Biochemist: The target is a MoaD family protein from Archaeoglobi: MPKVKLFANFREIAGCKELEVSASKLSEIVEKLCRMYPEMKPLFEKEGYAHFAVNGKLVFDDVELKEDDVVAIFPPVSGG

The starting binder is a nanobody, numbered sequentially: QVQLVESGGGLVQPGGSLRLSCAASGFSIFFYSMGWYRQAPGKQRELVARFTFGDPPDYADSVKGRFTISGDNAKNTVYLQMNSLKPEDTAVYYCNARLTFGFLRSRGREYWGQGTQVTVSS

Structure prediction before any mutation:
């Protein structure tokens, strides 16, 4: 399963800094997180707020994921 | 392969009920604001109801208390339950999907169905 690392308010909402999520696409991770943690949904919908990196590389659209992938989810880095 | 397919339209007497369905394929309705619009002959298309998962539905004043929009994410389908139908509800009803998640840049921003006819007549 892809490992999801959560930062800042994503981490605060989830109460954990990482979890494993069964998914084959980034969008599937986002949907599952929104179901588990409804307070995350506005953060993902807000234009320009949620940022994603897959294996340390920023992504700006949906991407396919492999079982060993590491997904990082974080807000804008300077001043939040 | 993106499609919105409406069904459930038909002829019904005043005071009757119909349930419209909008089945989506090629995308997940979870990431979209789903809406029902209607257009009667000679009139402009108007919003009837709009649904986004996690938010309260929004309705046109003319249908409040009579129509209910709902979503079933597992079936990727949105419904419009229409009760206490009136002749003025006669129209072609269109399903609409409007993207609400900004990170999905390659997905279409808006989709429309082909429409289903609702006729309320005695």
């Amino acid at each position: 399963m892809p490992k999801v690392k959560l930062f800042a308010n994503f981490r605060e909402i989830a109460g954990c800094k990482e979890l494993e999520v069964s998914a084959s696409k980034l969008s599937e991770i986002v949907e599952k997180l929104c179901r588990m943690y409804p307070e995350m949904k506005p953060l993902f919908e807000k234009e320009g707020y949620a940022h994603f990196a897959v294996n340390g590389k920023l992504v700006f659209d949906d991407v396919e994921l492999k079982e060993d992938d590491v997904v990082a989810i974080f807000p804008p880095v300077s001043g939040g | 392969q993106v499609q919105l397919v409406e069904s459930g339209g038909g002829l019904v007497q005043p005071g009757g009920s119909l349930r419209l369905s909008c089945a989506a394929s090629g995308f997940s309705i979870f990431f979209y604001s789903m809406g029902w619009y209607r257009q009667a002959p000679g009139k402009q298309r108007e919003l009837v109801a709009r649904f986004t998962f996690g938010d309260p539905p929004d309705y046109a004043d003319s249908v409040k208390g009579r129509f209910t929009i709902s979503g079933d994410n597992a079936k990727n389908t949105v419904y419009l339950q229409m009760n206490s139908l009136k002749p003025e509800d006669t129209a072609v009803y269109y399903c609409n999907a409007r993207l609400t998640f900004g990170f999905l840049r390659s997905r279409g921003r808006e989709y429309w169905g082909q429409g289903t006819q609702v006729t309320v007549s005695s």

Structural biologist: All structures and binding outcomes here are computed, not measured.

Biochemist: The first step makes F101A, L104V and S106Y in the binder's CDR3. F101 rests against the target's V30, K41, F44 and E45, while L104 touches its D62 and S106 hydrogen-bonds to its D61. Do the mutations strengthen the binder's hold?

Structural biologist: No, predicted binding gets far weaker, with no reliable placement on the target. Removing the ring at 101 could leave a hydrophobic gap, but any of the mutations may contribute. The starting design stays the incumbent, our best so far.

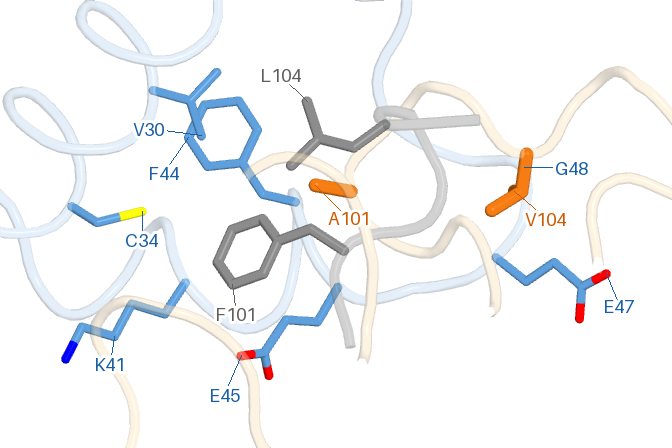
F101A and L104V, with target V30, K41, F44 and E45; old side chains are gray, new ones orange and target residues blue. Throughout, dashed lines are the polar contacts of just the one model drawn; the description keeps to bonds found in a majority of the models.

Biochemist: Next come S28E and F31Y in CDR1, with R105G in CDR3. S28 grazes target E31, F31 lies against target S27 and E31, and R105's backbone bonds to target D61. Is this binder less effective?

Structural biologist: Yes, it is predicted to be much less effective, and its position is uncertain. The new glutamate might repel target E31, or glycine might loosen CDR3.

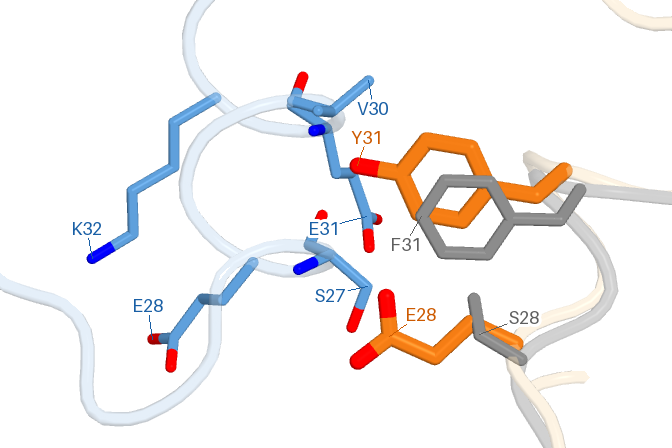
F31Y and S28E, overlaid on the earlier pose, with target S27 and E31.

Biochemist: Consider F30H, L104Y and S106K. Binder F30 contacts the target's helical E31, C34 and K41, while L104 and S106 meet its D62 and D61. Should this enhance or reduce affinity?

Structural biologist: It is expected to reduce it sharply, and no convincing complex emerges. Lysine might seem suited to those aspartates, but any benefit is invisible in this combination.

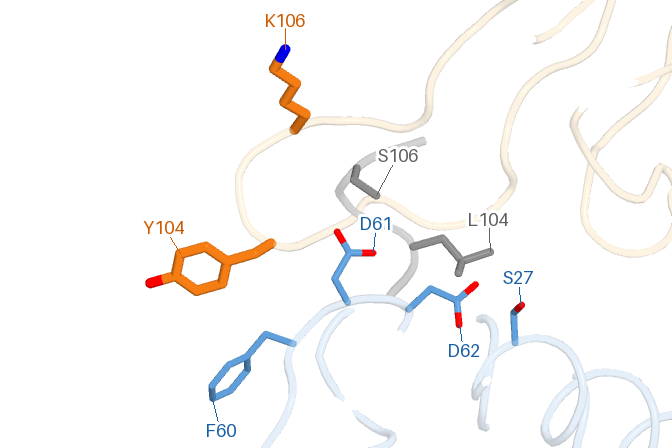
L104Y and S106K, overlaid on the earlier pose, with target F60, D61 and D62.

Biochemist: T100 in CDR3 only brushes target E45. How does T100R affect recognition?

Structural biologist: Predicted recognition suffers. An opposite charge is nearby, but the binding geometry is too uncertain to show a pairing or explain the loss.

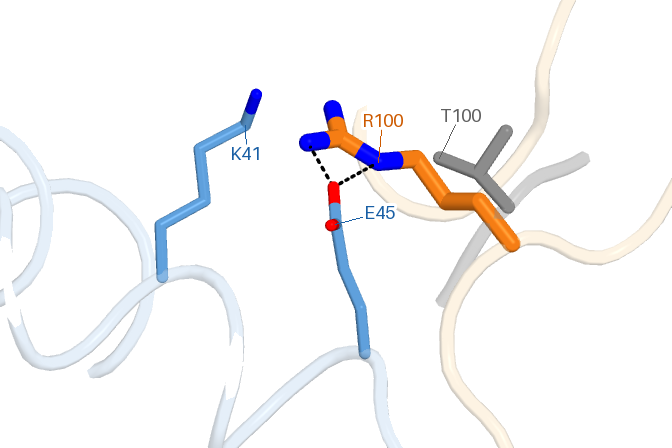
T100R, with target K41 and E45.

Biochemist: F101W enlarges the ring that sits against target V30, K41, F44 and E45. Does it strengthen the hold?

Structural biologist: No, modelled binding gets far weaker, without a dependable pose. This mutation comes alone, so I infer that the site suits phenylalanine and has trouble accommodating the larger indole.

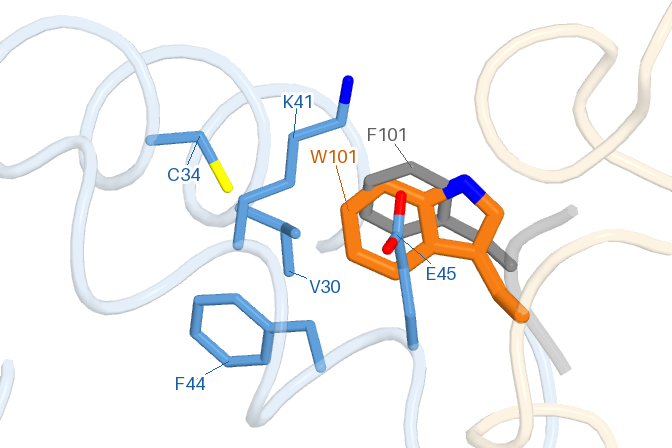
F101W, with target V30, C34, K41, F44 and E45.

Biochemist: Now F30Y, F103W and R107S. F30 leans on the target helix around C34. In CDR3, F103 nestles against target L26, S27, V30 and F52, and R107 forms a salt bridge with target D62. Do these make the binder less effective?

Structural biologist: Yes, far less effective in the prediction, which cannot place it confidently. Crowding by the larger aromatics and the loss of a charge pair are both plausible causes.

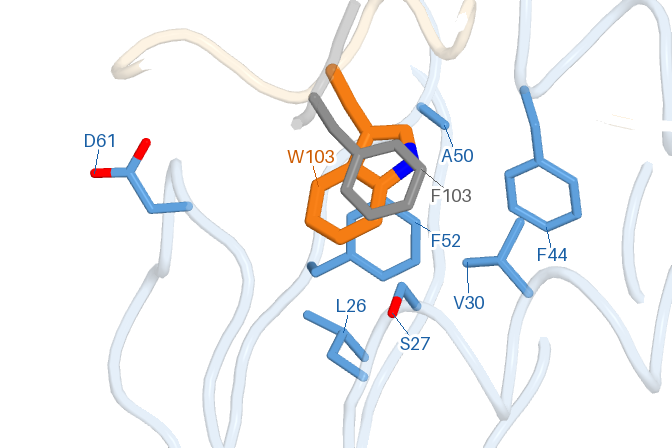
F103W, with target L26, S27, V30 and F52.

Biochemist: F30L and F103I make those same rings aliphatic, while T52S trims a CDR2 residue that skims target K41 and E45. Enhancing or reducing?

Structural biologist: Expected to be strongly reducing, with no trustworthy pose. Flat aromatic shape may matter beyond hydrophobicity, though T52S cannot be excluded.

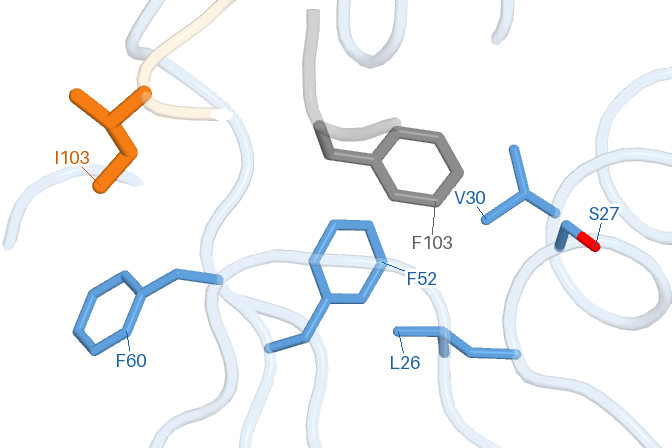
F103I, overlaid on the earlier pose, with target L26, S27, V30 and F52.

Biochemist: Binder F53, in CDR2, hydrogen-bonds to target K41 through its backbone. What does F53E do to recognition?

Structural biologist: Predicted recognition improves. E53 keeps that bond and adds a salt bridge to target R35, although framework N73 loses its hydrogen bond to target E31. An acid probably makes better use of these basic neighbours than the ring does. F53E is carried forward as the incumbent.

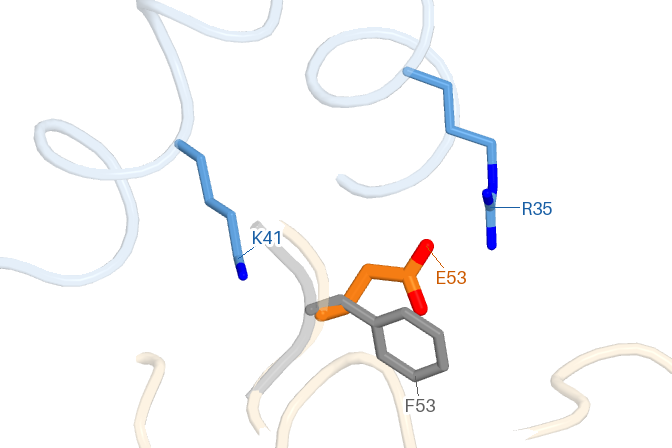
F53E, with target R35 and K41.

Biochemist: On that background, T100 still just brushes target E45. Does T100R strengthen the hold here?

Structural biologist: No, computed binding gets weaker. R100 does form a salt bridge with E45, but binder F101 loses contact with target C34. The charge pair may come at the expense of neighbouring packing, and the mutation is not kept.

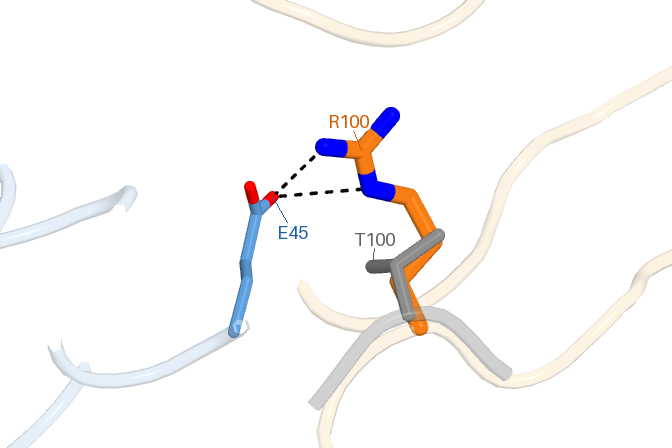
T100R, with target E45.

Biochemist: Binder P57, in CDR2, has no lasting contact with the target. Does P57T make the binder less effective?

Structural biologist: No, it is predicted to be about equally effective. Threonine makes no stable contact either, which probably explains the indifference. The incumbent keeps proline.

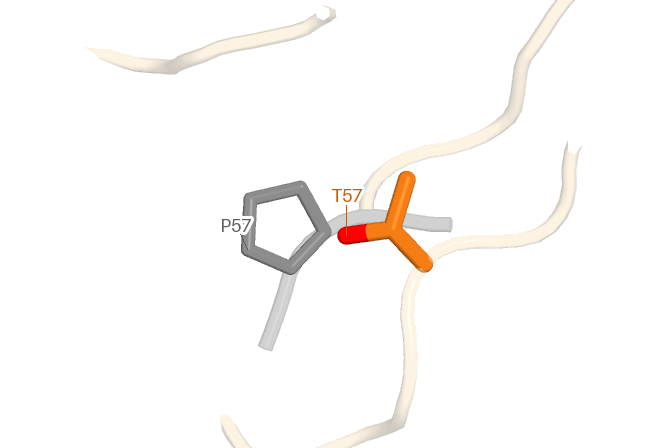
P57T, with no target residue close enough to draw.

Biochemist: F103Y adds a hydroxyl to the ring lying against target S27, V30 and F52. Would that enhance or reduce affinity?

Structural biologist: It is expected to reduce it greatly, and the pose becomes unreliable. Since only the hydroxyl differs, this largely hydrophobic site may lack room or a hydrogen-bond partner for it.

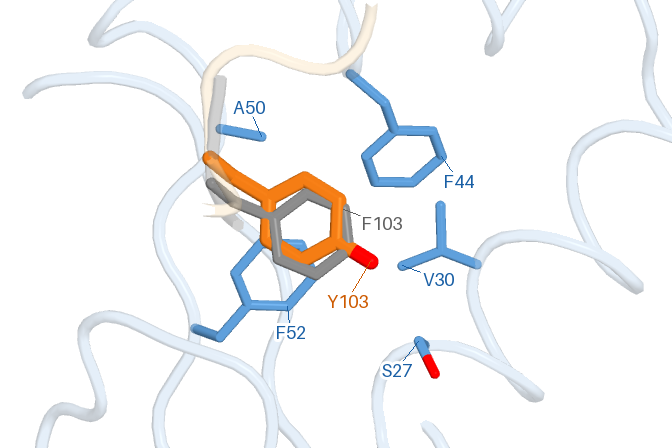
F103Y, with target S27, V30, F44 and F52.

Biochemist: Take T100V, F103L and E110D, all in CDR3. T100 is marginally near target E45, F103 occupies the site by target V30 and F52, and E110 has no consistent partner. How does recognition fare?

Structural biologist: It suffers badly in the model, with no credible placement. I suspect F103L, since it replaces the best-packed of these residues, but it is not isolated.

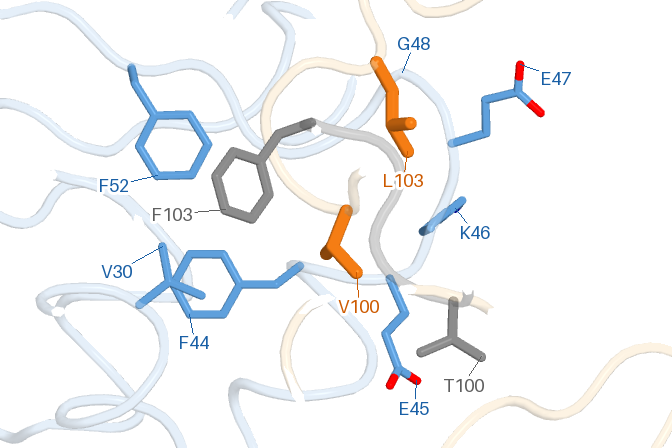
F103L and T100V, with target V30, F44, E45 and F52.

Biochemist: This step combines T100R, G102H and R107L in CDR3. T100 grazes target E45, G102 lightly touches target F44, E45 and E47, and R107 pairs with target D62. Does the hold strengthen?

Structural biologist: Yes, predicted binding strengthens, and all three mutations join F53E in the incumbent. R100 packs against E45 and forms a salt bridge with it. H102 lies against E47 and makes a backbone-to-backbone hydrogen bond with F44, while L107 has no stable contact.

Elsewhere, binder S28 gains a hydrogen bond to target E31, and binder F103 and L104 reach target F44 and D61, respectively. E53 loses its bond to target K41, and F101 loses target V30 and C34. Since T100R alone is unfavorable, the other mutations may reseat the loop to suit it, but no single one can take the credit.

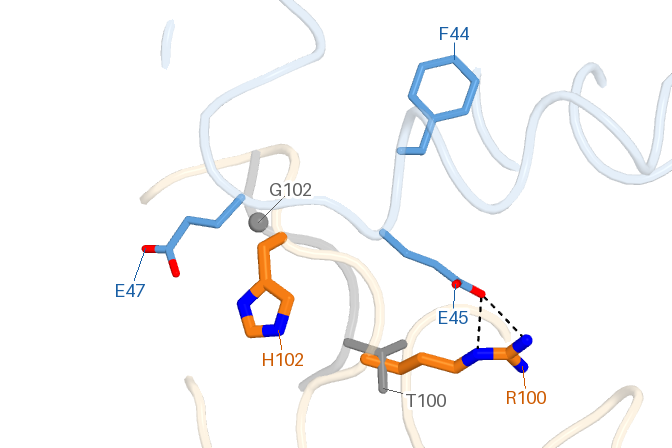
G102H and T100R, with target F44, E45 and E47.

Biochemist: Binder F27, in CDR1, makes no persistent target contact. Does F27W render the binder less effective?

Structural biologist: No, predicted binding is about the same. W27 reaches target S27, and there are other gains, including binder F103 against target L26. However, S28 loses its bond to target E31, and F31 slips off target V30 and E31. These changes seem to cancel, and the incumbent stands.

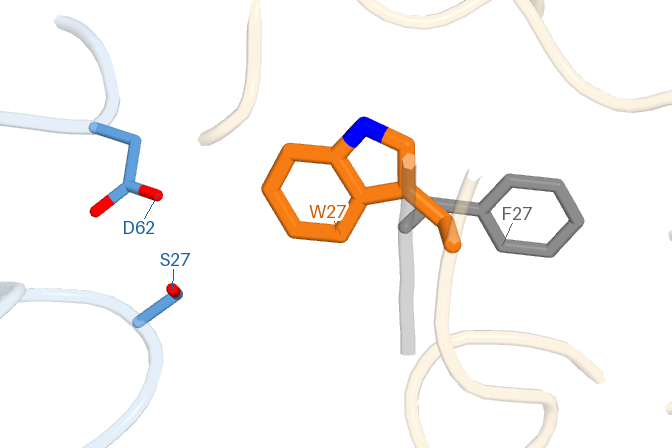
F27W, with target S27 and D62.

Biochemist: S28P replaces the CDR1 serine that hydrogen-bonds to target E31. Enhancing or reducing?

Structural biologist: Expected to be strongly reducing. Proline makes no lasting contact. Binder S106 gains a bond to target D61, but F31 leaves target E31, F101 leaves target K41, and H102 loses its backbone bond to target F44. F27W sheds the serine's bond without a net cost, so proline's backbone constraint may be the larger problem.

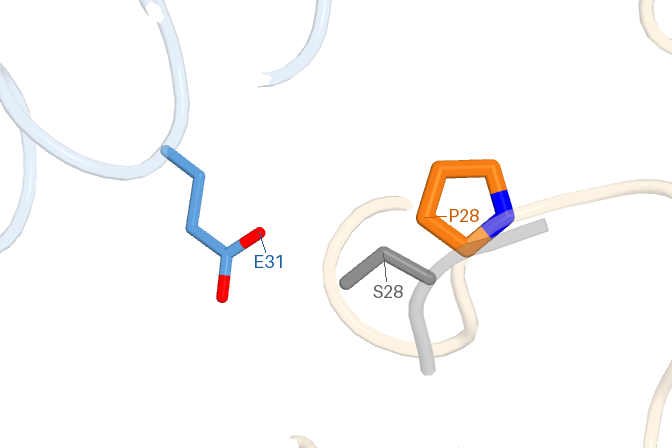
S28P, with target E31.

Biochemist: Binder H102 touches target E47 and bonds to the backbone of target F44. How does H102M affect recognition?

Structural biologist: Predicted recognition suffers. Methionine still touches E47, but the F44 bond disappears. Binder S28, F31 and F103 also lose contacts, despite gains at E53, F101 and R105. Histidine may hold the loop's backbone in a better position, so it stays.

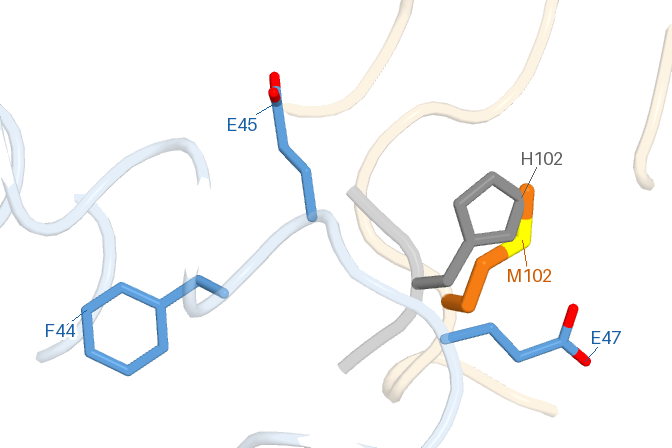
H102M, with target F44, E45 and E47.

Biochemist: Now F30N, F103L and R105N. F30 lies on target E31, C34 and R35, and F103 on target S27, V30, F44 and F52. R105 rests against target F60, and their backbones hydrogen-bond. Do these strengthen the hold?

Structural biologist: No, modelled binding gets far weaker, and no pose is convincing. Each mutation shrinks a packed side chain, so the damage may be shared.

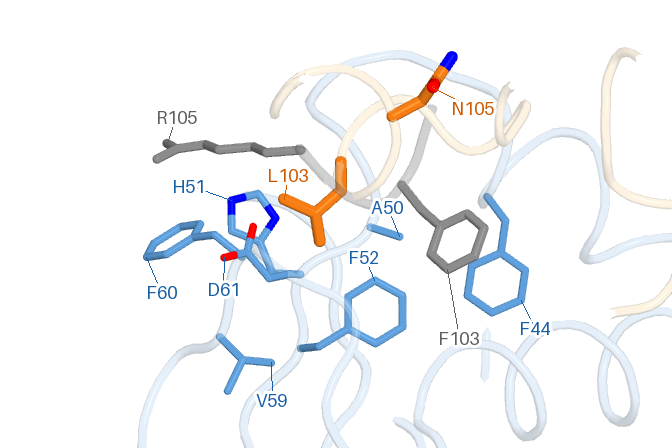
F103L and R105N, with target F44, F52 and F60.

Biochemist: Which design is best overall?

Structural biologist: The incumbent carrying F53E, T100R, G102H and R107L. Its predicted binding is far better than the starting design's, with moderate confidence in the interface.

Its sequence is: QVQLVESGGGLVQPGGSLRLSCAASGFSIFFYSMGWYRQAPGKQRELVARFTEGDPPDYADSVKGRFTISGDNAKNTVYLQMNSLKPEDTAVYYCNARLRFHFLRSLGREYWGQGTQVTVSS

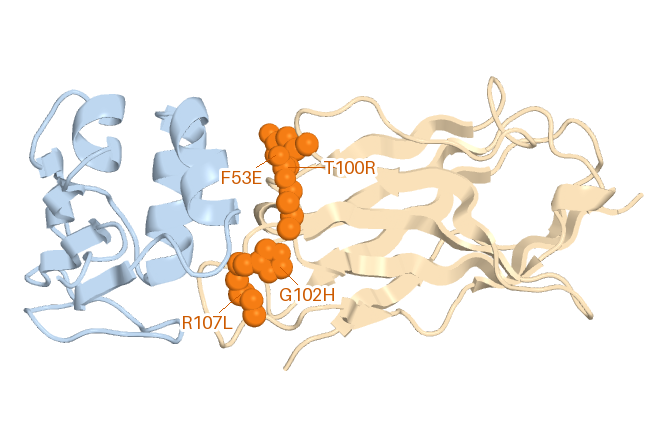
The final complex, with the target pale blue, the binder pale orange and side chains that differ from the start as orange spheres.

Biochemist: What does this target want from a binder?

Structural biologist: The predictions favor phenylalanines at binder 101 and 103, covering the target's V30, F44 and F52 region and the neighbouring K41 and E45. Binder F30 and F31 extend that packing along the helix from target S27 to R35, although their mutations appear only in combinations.

Around this core, they favor glutamate at 53 for target R35, serine at 28 near target E31, and histidine at 102 beside target F44 and E47. Arginine at 100, facing target E45, is favored only in the company of H102 and L107. Binder L104, R105 and S106 follow the target's F60 to D62 loop, and R109 pairs with target E47, though their individual importance is unresolved.

They argue against tryptophan at 101, tyrosine or probably any other replacement tried at 103, proline at 28 and methionine at 102. They also caution against adding a salt bridge without checking the packing around it.